Tuning a nanobody against a UPF0102 protein

This site asks a binder to handle two kinds of chemistry in a small space. Leucine, isoleucine and valine side chains from a helix and a neighboring strand form a greasy patch, with positively charged lysine and arginine close by. The problem is to cover the patch while leaving those charges with water or a suitable partner.

The target is GX280_00930, a UPF0102 protein from a Lentisphaerota bacterium: MSFFSNARKRHLQLGRRGENLACKLLRAQHYDVLCRNFKVKSGEIDIVARKDAMLIFVEVKSRRHTALRRPSANLSLTQKRRIYRASQRYLREIGNPEVAFRFDLIELLLKRFSAVEIKHWEGHFTSRDLKDPKFKSFDYT

The starting binder is a 115-residue nanobody: QVQLQESGGGLVQAGGSLRLSCAASGSILGDDDMTWYRQAPGKQREWVATMLDDWIRVYASSVEGRFTLSRDNAKNTVYLQMNSLKPEDTAVYYCNLYSDGKEYWGQGTQVTVSS

A model of the two together, with the target as the first chain:
């Protein structure tokens, strides 16, 4: 019955459990989580979810919030390409259904003293954000 | 086994405030998720705000900055403070608890915002 500090317990829960929190949020938003940590040689997706008739490929990113205002979320072109490659492999593995899909980012902002904010960026990027001549080497699979 | 009771709904003019309460019988401490949903006539139920693990608060963009979650652990009660209310906030508001793989729902409380 030592309540050794709720703040310390919450800090420990935040450290490496970002994907669990993201899944909890997605469930509350009525997403159905289908798969976690889908990895292929050319890329990876943290969470694959479904809402209604749409597949959602979700990246989870934890960041330290060093200013009081919320910064814009960033994924590098390389990260976006890896997510896209993995999504196309996922679709192939489930039989290439005719289904809409979307790429989302869930950002966990770790503030000083264990505070956390979660932001869900729906449609954070599209295939248009991936246009780069170097991208051709994997287009047809 | 858990029962949820919403209260605090009512009629209010635009720009006004209301505080909804969701009281739970039984334990809702720790790893439980408390969510407010709302449903306007003829529309699908929509997510409003969630308190994850008793302390992390996340809001729909339509209510961010106007609505605030809080809780009173001694009363097993979560509150939704709704400020700067708009006619489009008119709906039945439902409290939801997700605990140990199970969902529990309240019966809902009506919020009506007149112009």
């Amino acid at each position: 019955m030592s309540f050794f500090s709720n703040a310390r317990k919450r800090h420990l829960q935040l450290g490496r459990r970002g994907e669990n929190l993201a899944c909890k949020l997605l469930r509350a938003q009525h997403y159905d989580v289908l798969c976690r940590n889908f990895k292929v040689k050319s890329g990876e997706i943290d969470i694959v979810a479904r809402k209604d008739a749409m597949l959602i490929f979700v990246e989870v990113k934890s960041r330290r919030h060093t200013a009081l205002r919320r910064p814009s979320a960033n994924l590098s072109l390389t990260q976006k390409r890896r997510i896209y490659r993995a999504s196309q492999r996922y679709l192939r593995e489930i039989g290439n259904p005719e289904v809409a899909f979307r790429f989302d980012l869930i950002e966990l902002l770790l503030k000083r003293f264990s505070a956390v904010e979660i932001k869900h960026w729906e449609g954070h990027f599209t295939s248009r954000d991936l246009k780069d001549p170097k991208f051709k080497s994997f287009d047809y699979t | 086994q858990v029962q949820l009771q919403e209260s605090g709904g009512g009629l209010v003019q635009a720009g006004g405030s209301l505080r909804l309460s969701c009281a739970a019988s039984g334990s809702i401490l720790g790893d439980d998720d408390m969510t407010w949903y709302r449903q306007a006539p003829g529309k699908q139920r929509e997510w409003v705000a969630t308190m994850l693990d008793d302390w992390i608060r996340v809001y729909a963009s339509s209510v961010e900055g106007r609505f605030t979650l809080s809780r009173d652990n001694a009363k097993n009660t979560v509150y939704l403070q709704m400020n700067s209310l708009k006619p489009e906030d008119t709906a039945v508001y439902y409290c939801n608890l997700y605990s140990d793989g199970k969902e529990y729902w309240g019966q809902g409380t009506q919020v009506t915002v007149s112009s």

Nothing here is measured in a lab: structures and binding effects alike are computational predictions. Residues are numbered sequentially along each chain, without an antibody numbering scheme. Every swap is in the nanobody, and each mutant is compared with the parent sequence, the best design up to that point.

Mutant 1. E103Y replaces a CDR3 glutamate that forms a salt bridge with target R27. Predicted binding is much weaker. The model cannot place the mutant reliably, and the likely cost is the lost charge pair, which neutral tyrosine cannot supply.

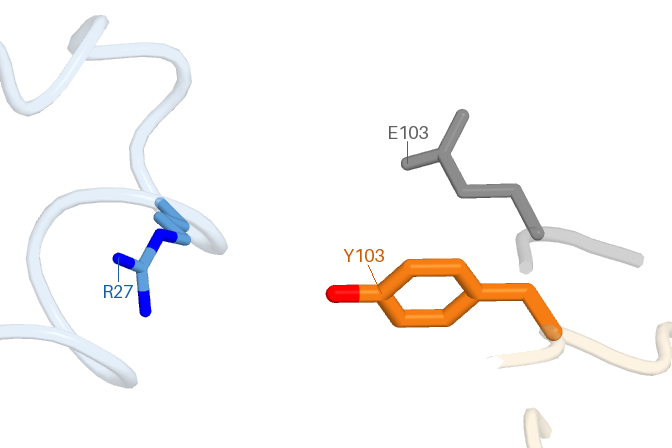
E103Y beside target R27, with the old side chain gray, the new one orange and target residues blue. In every panel, a dashed line is a polar contact in that particular model; only those that persist from model to model count as bonds in the text.

Mutant 2. D53F changes a CDR2 aspartate paired with target K24. The mutant scores far below the parent sequence and has no dependable docked position. A phenyl ring probably crowds the lysine while leaving its charge less well balanced.

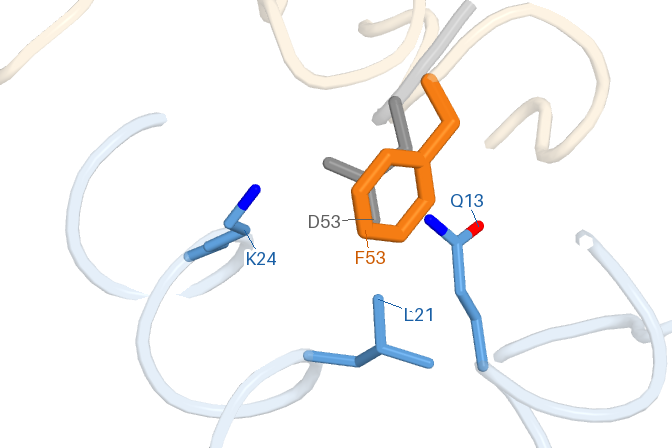
D53F overlaid on the parent's pose, with target Q13, L21 and K24.

Mutant 3. Y98Q removes a CDR3 ring that rests against target R27. Predicted binding is reduced, and the geometry becomes uncertain. Arginine often lies well against a flat aromatic face, which flexible glutamine may imitate poorly.

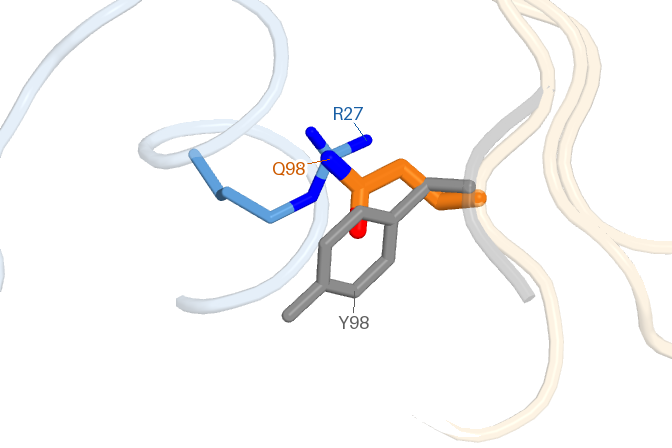
Y98Q overlaid on the parent's pose, with target R27.

Mutant 4. T50P alters a CDR2 threonine that touches A28 on the target helix. It ranks far worse, with no trustworthy model of the complex. Proline lacks a backbone NH and restricts the chain, so it may distort the strand leading into CDR2.

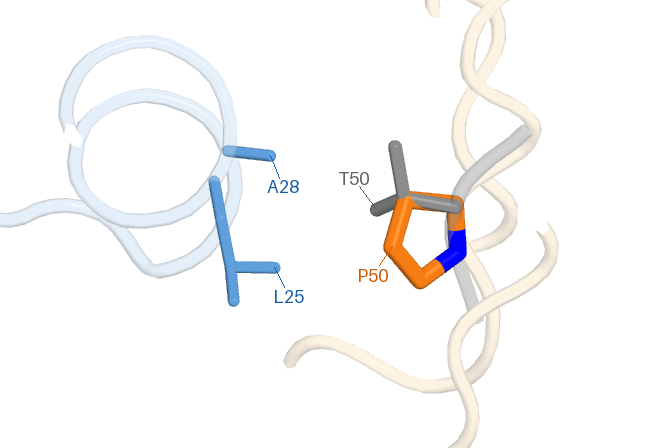
T50P overlaid on the parent's pose, with target L25 and A28.

Mutant 5. L52M exchanges the CDR2 leucine lying against target K24 for another hydrophobic residue. The mutant underperforms badly in silico, and its placement is unresolved. Leucine's compact, branched shape may matter here, though the contacts do not explain so large a drop.

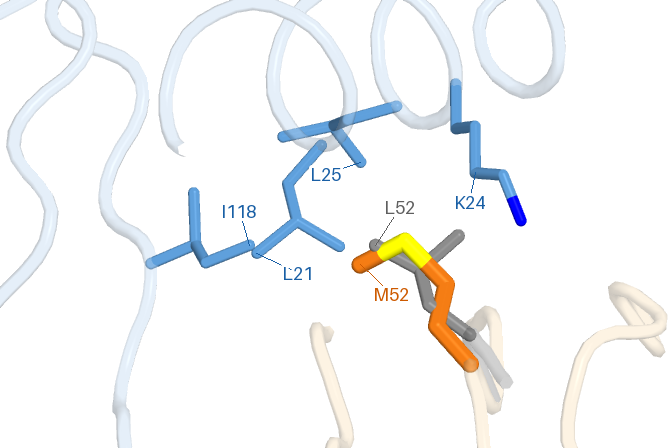
L52M overlaid on the parent's pose, with target L21, K24, L25 and I118.

Mutant 6. I56W enlarges a CDR2 residue nestled among target L21, V116 and I118. Predicted binding falls sharply. No reliable arrangement emerges, plausibly because the indole is too bulky for this spot between helix and strand.

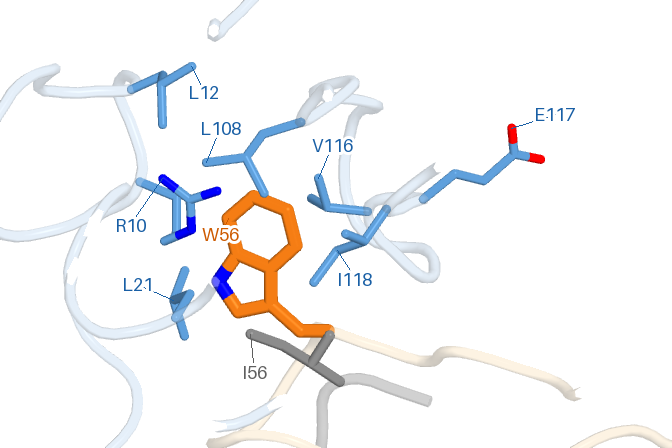
I56W with nearby target residues, including L21, V116 and I118.

Mutant 7. V58D puts an acid in place of the CDR2 valine that meets target L25 and I118. This scores far below the parent sequence, and the model settles on no clear binding mode. Burying a carboxylate against two hydrocarbon side chains would cost it water and offer no partner in return.

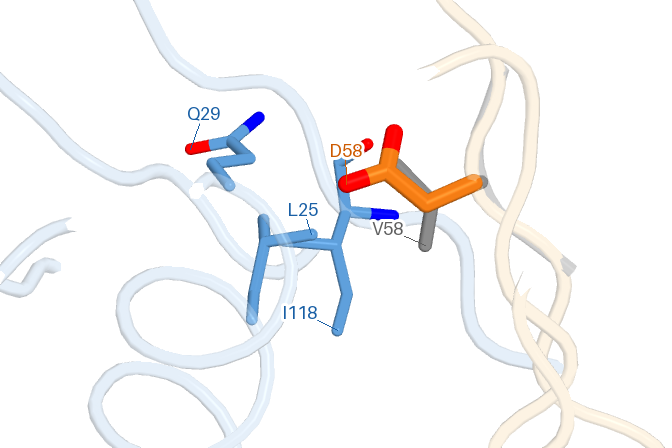
V58D overlaid on the parent's pose, with target L25, Q29 and I118.

Mutant 8. W55D trades a CDR2 tryptophan, which lies on target A115 and V116, for a small acid. Predicted binding is improved, and the mutant becomes the parent sequence. The nanobody shifts, and D55 makes no consistent contact with the target. Removing the ring may let the loop sit better, or the added charge may suit the basic surroundings, but the contacts do not settle it.

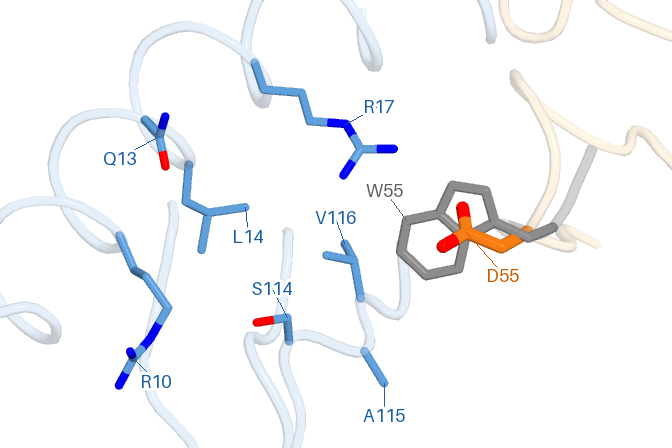
W55D with nearby target residues, including R10, R17, A115 and V116.

Mutant 9. D31Q and I56Q come together. In the starting design, CDR1's D31 has a backbone hydrogen bond to target K24, while I56 touches target L21, V116 and I118. The pair ranks far worse and cannot be docked with confidence. A polar amide on the greasy patch is a plausible cause, but neither swap is tested alone.

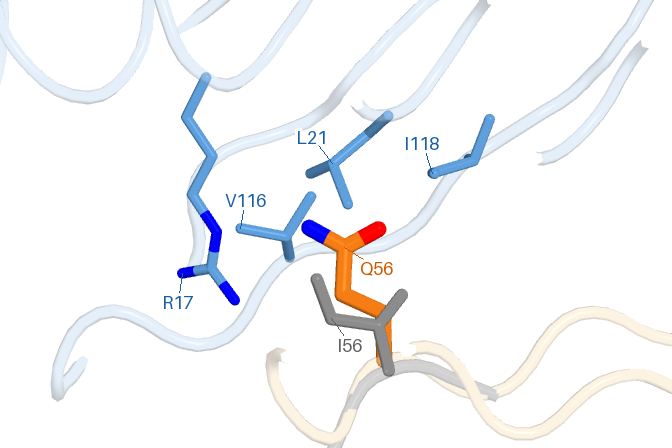
I56Q overlaid on the parent's pose, with target R17, L21, V116 and I118.

Mutant 10. D33E and V58I each add one carbon. D33 in CDR1 now forms salt bridges with target K24 and R27, and V58 contacts target L25 and I118. Predicted binding is greatly reduced, leaving the complex poorly defined. The longer acid could misalign the charge pairs, or isoleucine could crowd the patch; the two effects cannot be separated.

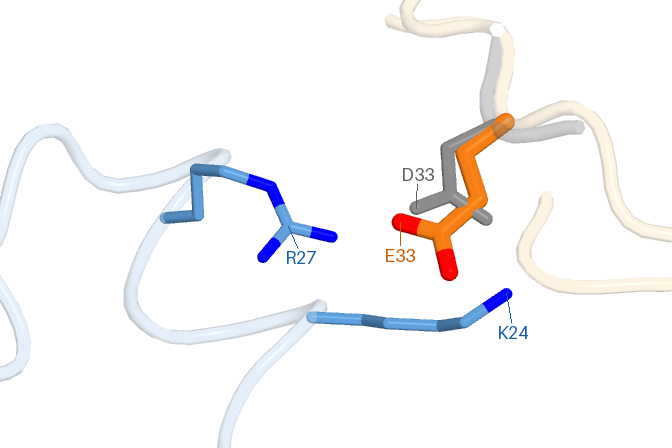
D33E overlaid on the parent's pose, with target K24 and R27.

Mutant 11. I56L moves a branch on the side chain that meets target L21, V116 and I118. Predicted binding is essentially unchanged, so I56 stays. In a shifted pose, leucine keeps those neighbors and adds target A115 and E117, while binder L52 reaches target L25. The position seems to accept either medium-sized aliphatic residue, and extra contacts need not mean a better score.

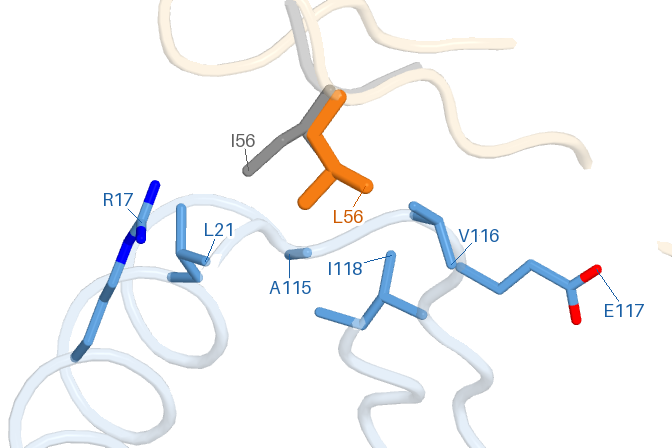
I56L with target R17, L21 and A115 through I118.

Mutant 12. T35W puts a large ring where a CDR1 threonine only grazes target A28. The result scores far below the parent sequence, with no credible docking. A light contact need not imply spare room, and tryptophan probably collides with the helix.

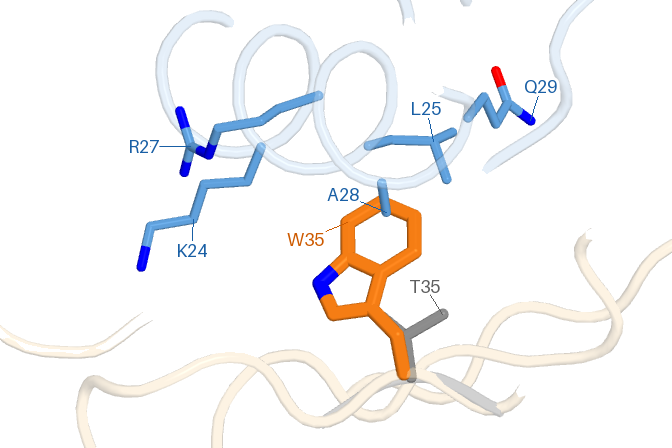
T35W overlaid on the parent's pose, with target K24, L25, R27, A28 and Q29.

Mutant 13. D54G removes a CDR2 side chain with no lasting target contact, while Y98F takes the hydroxyl off the ring against target R27. The pair outperforms the parent sequence in silico, and both swaps are carried forward. F98 still meets the arginine, G54 makes no stable contact, and the pose shifts, with binder L52 gaining target L25. Glycine may relax the CDR2 turn, though this mutant alone cannot assign the credit.

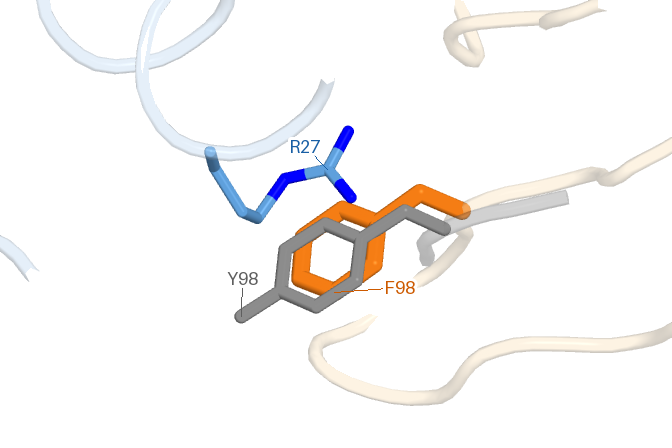
Y98F beside target R27.

Mutant 14. E103H offers a different replacement for the glutamate paired with target R27. Predicted binding is weaker. Histidine holds no consistent target contact, and although binder D33 gains contact with target K24, binder T50 loses target A28 and F98 loses target R27. As with tyrosine, the missing negative charge is the likely problem; the salt bridge may also hold the arginine against the ring.

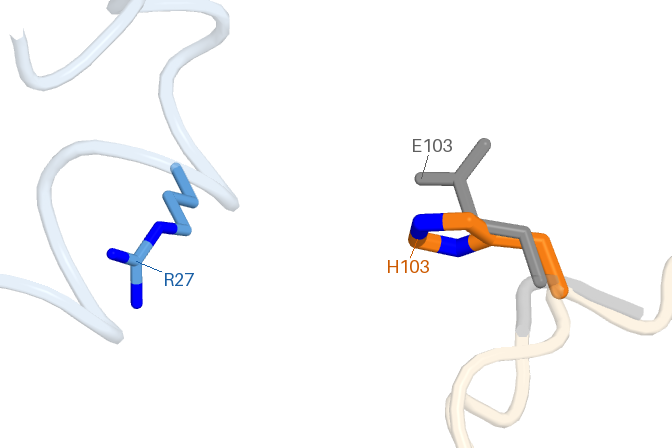
E103H beside target R27.

Mutant 15. V58A trims the valine that touches target L25 and I118. It ranks better and becomes the parent sequence. Alanine keeps both contacts, and binder R57 gains a backbone-to-backbone hydrogen bond with target V116. Binder I56 trades target V116 for A115 and E117, while T50 loses target A28. A smaller nonpolar side chain probably lets CDR2 approach the target strand, which fits the poor showing of aspartate and, less directly, the isoleucine double mutant.

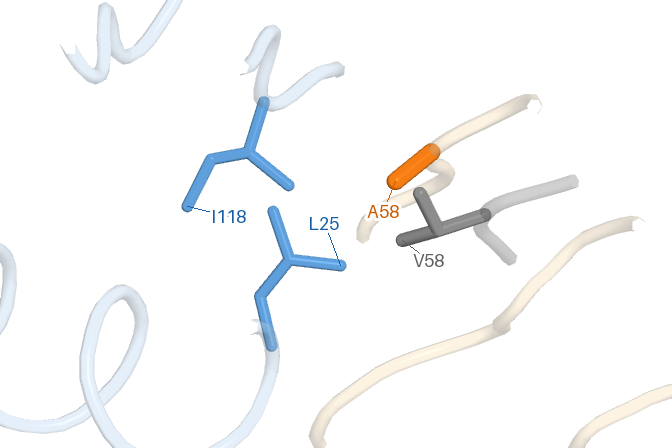
V58A with target L25 and I118.

Mutant 16. F98Y restores the hydroxyl to the ring lying on target R27. It scores about level with the parent sequence, so F98 stays. Tyrosine keeps the same contact, suggesting that the ring matters and the hydroxyl does not. That points to D54G as the likelier source of the gain in mutant 13, although the background now includes V58A.

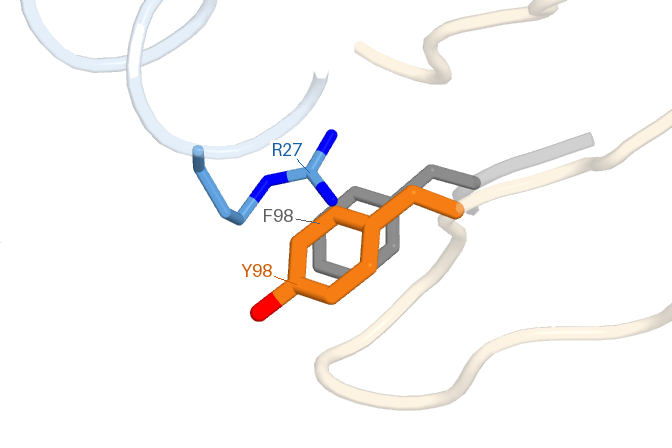
F98Y beside target R27.

The best design is mutant 15, carrying D54G, W55D, V58A and Y98F. It ranks far better than the start, and its interface is predicted with confidence: QVQLQESGGGLVQAGGSLRLSCAASGSILGDDDMTWYRQAPGKQREWVATMLDGDIRAYASSVEGRFTLSRDNAKNTVYLQMNSLKPEDTAVYYCNLFSDGKEYWGQGTQVTVSS

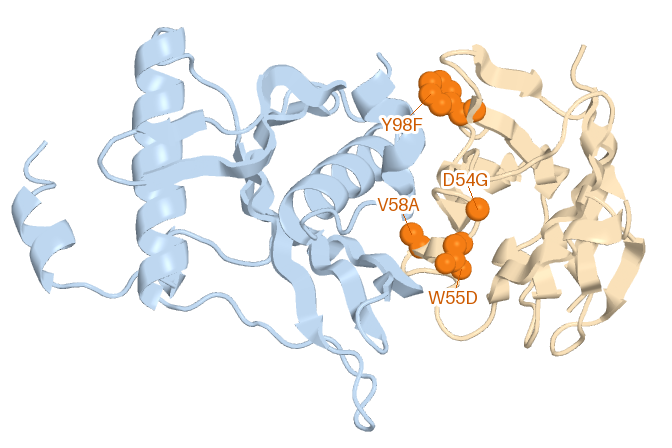
The final complex, with the target pale blue, the binder pale orange and side chains that differ from the start as orange spheres.

The predictions favor a closely fitted hydrophobic center bordered by acids. Over target L21, L25 and I118, the binder does best with leucine at 52, isoleucine or leucine at 56, and alanine at 58, while the backbone of its R57 pairs with target V116 and I118. Around that center, binder D33 pairs with target K24, D53 with target R17 and K24, and E103 with target R27, which also favors an aromatic ring at binder position 98. In the turn, aspartate is preferred to tryptophan at 55, and probably glycine at 54.

The framework contributes too, although no swap tests these contacts. Binder W47 covers target L25, A28 and Q29, and Y37 hydrogen-bonds to the backbone of target A28 and touches target H30. Binder E64 pairs with target K119, despite sitting near the like charge of target E117.

The models argue against removing the acids at binder positions 53 and 103, or introducing tryptophan at 35 or 56, proline at 50, methionine at 52, glutamine at 98 or aspartate at 58. At this site, the predicted gains come from smaller side chains in CDR2, with the charge pairs left in place.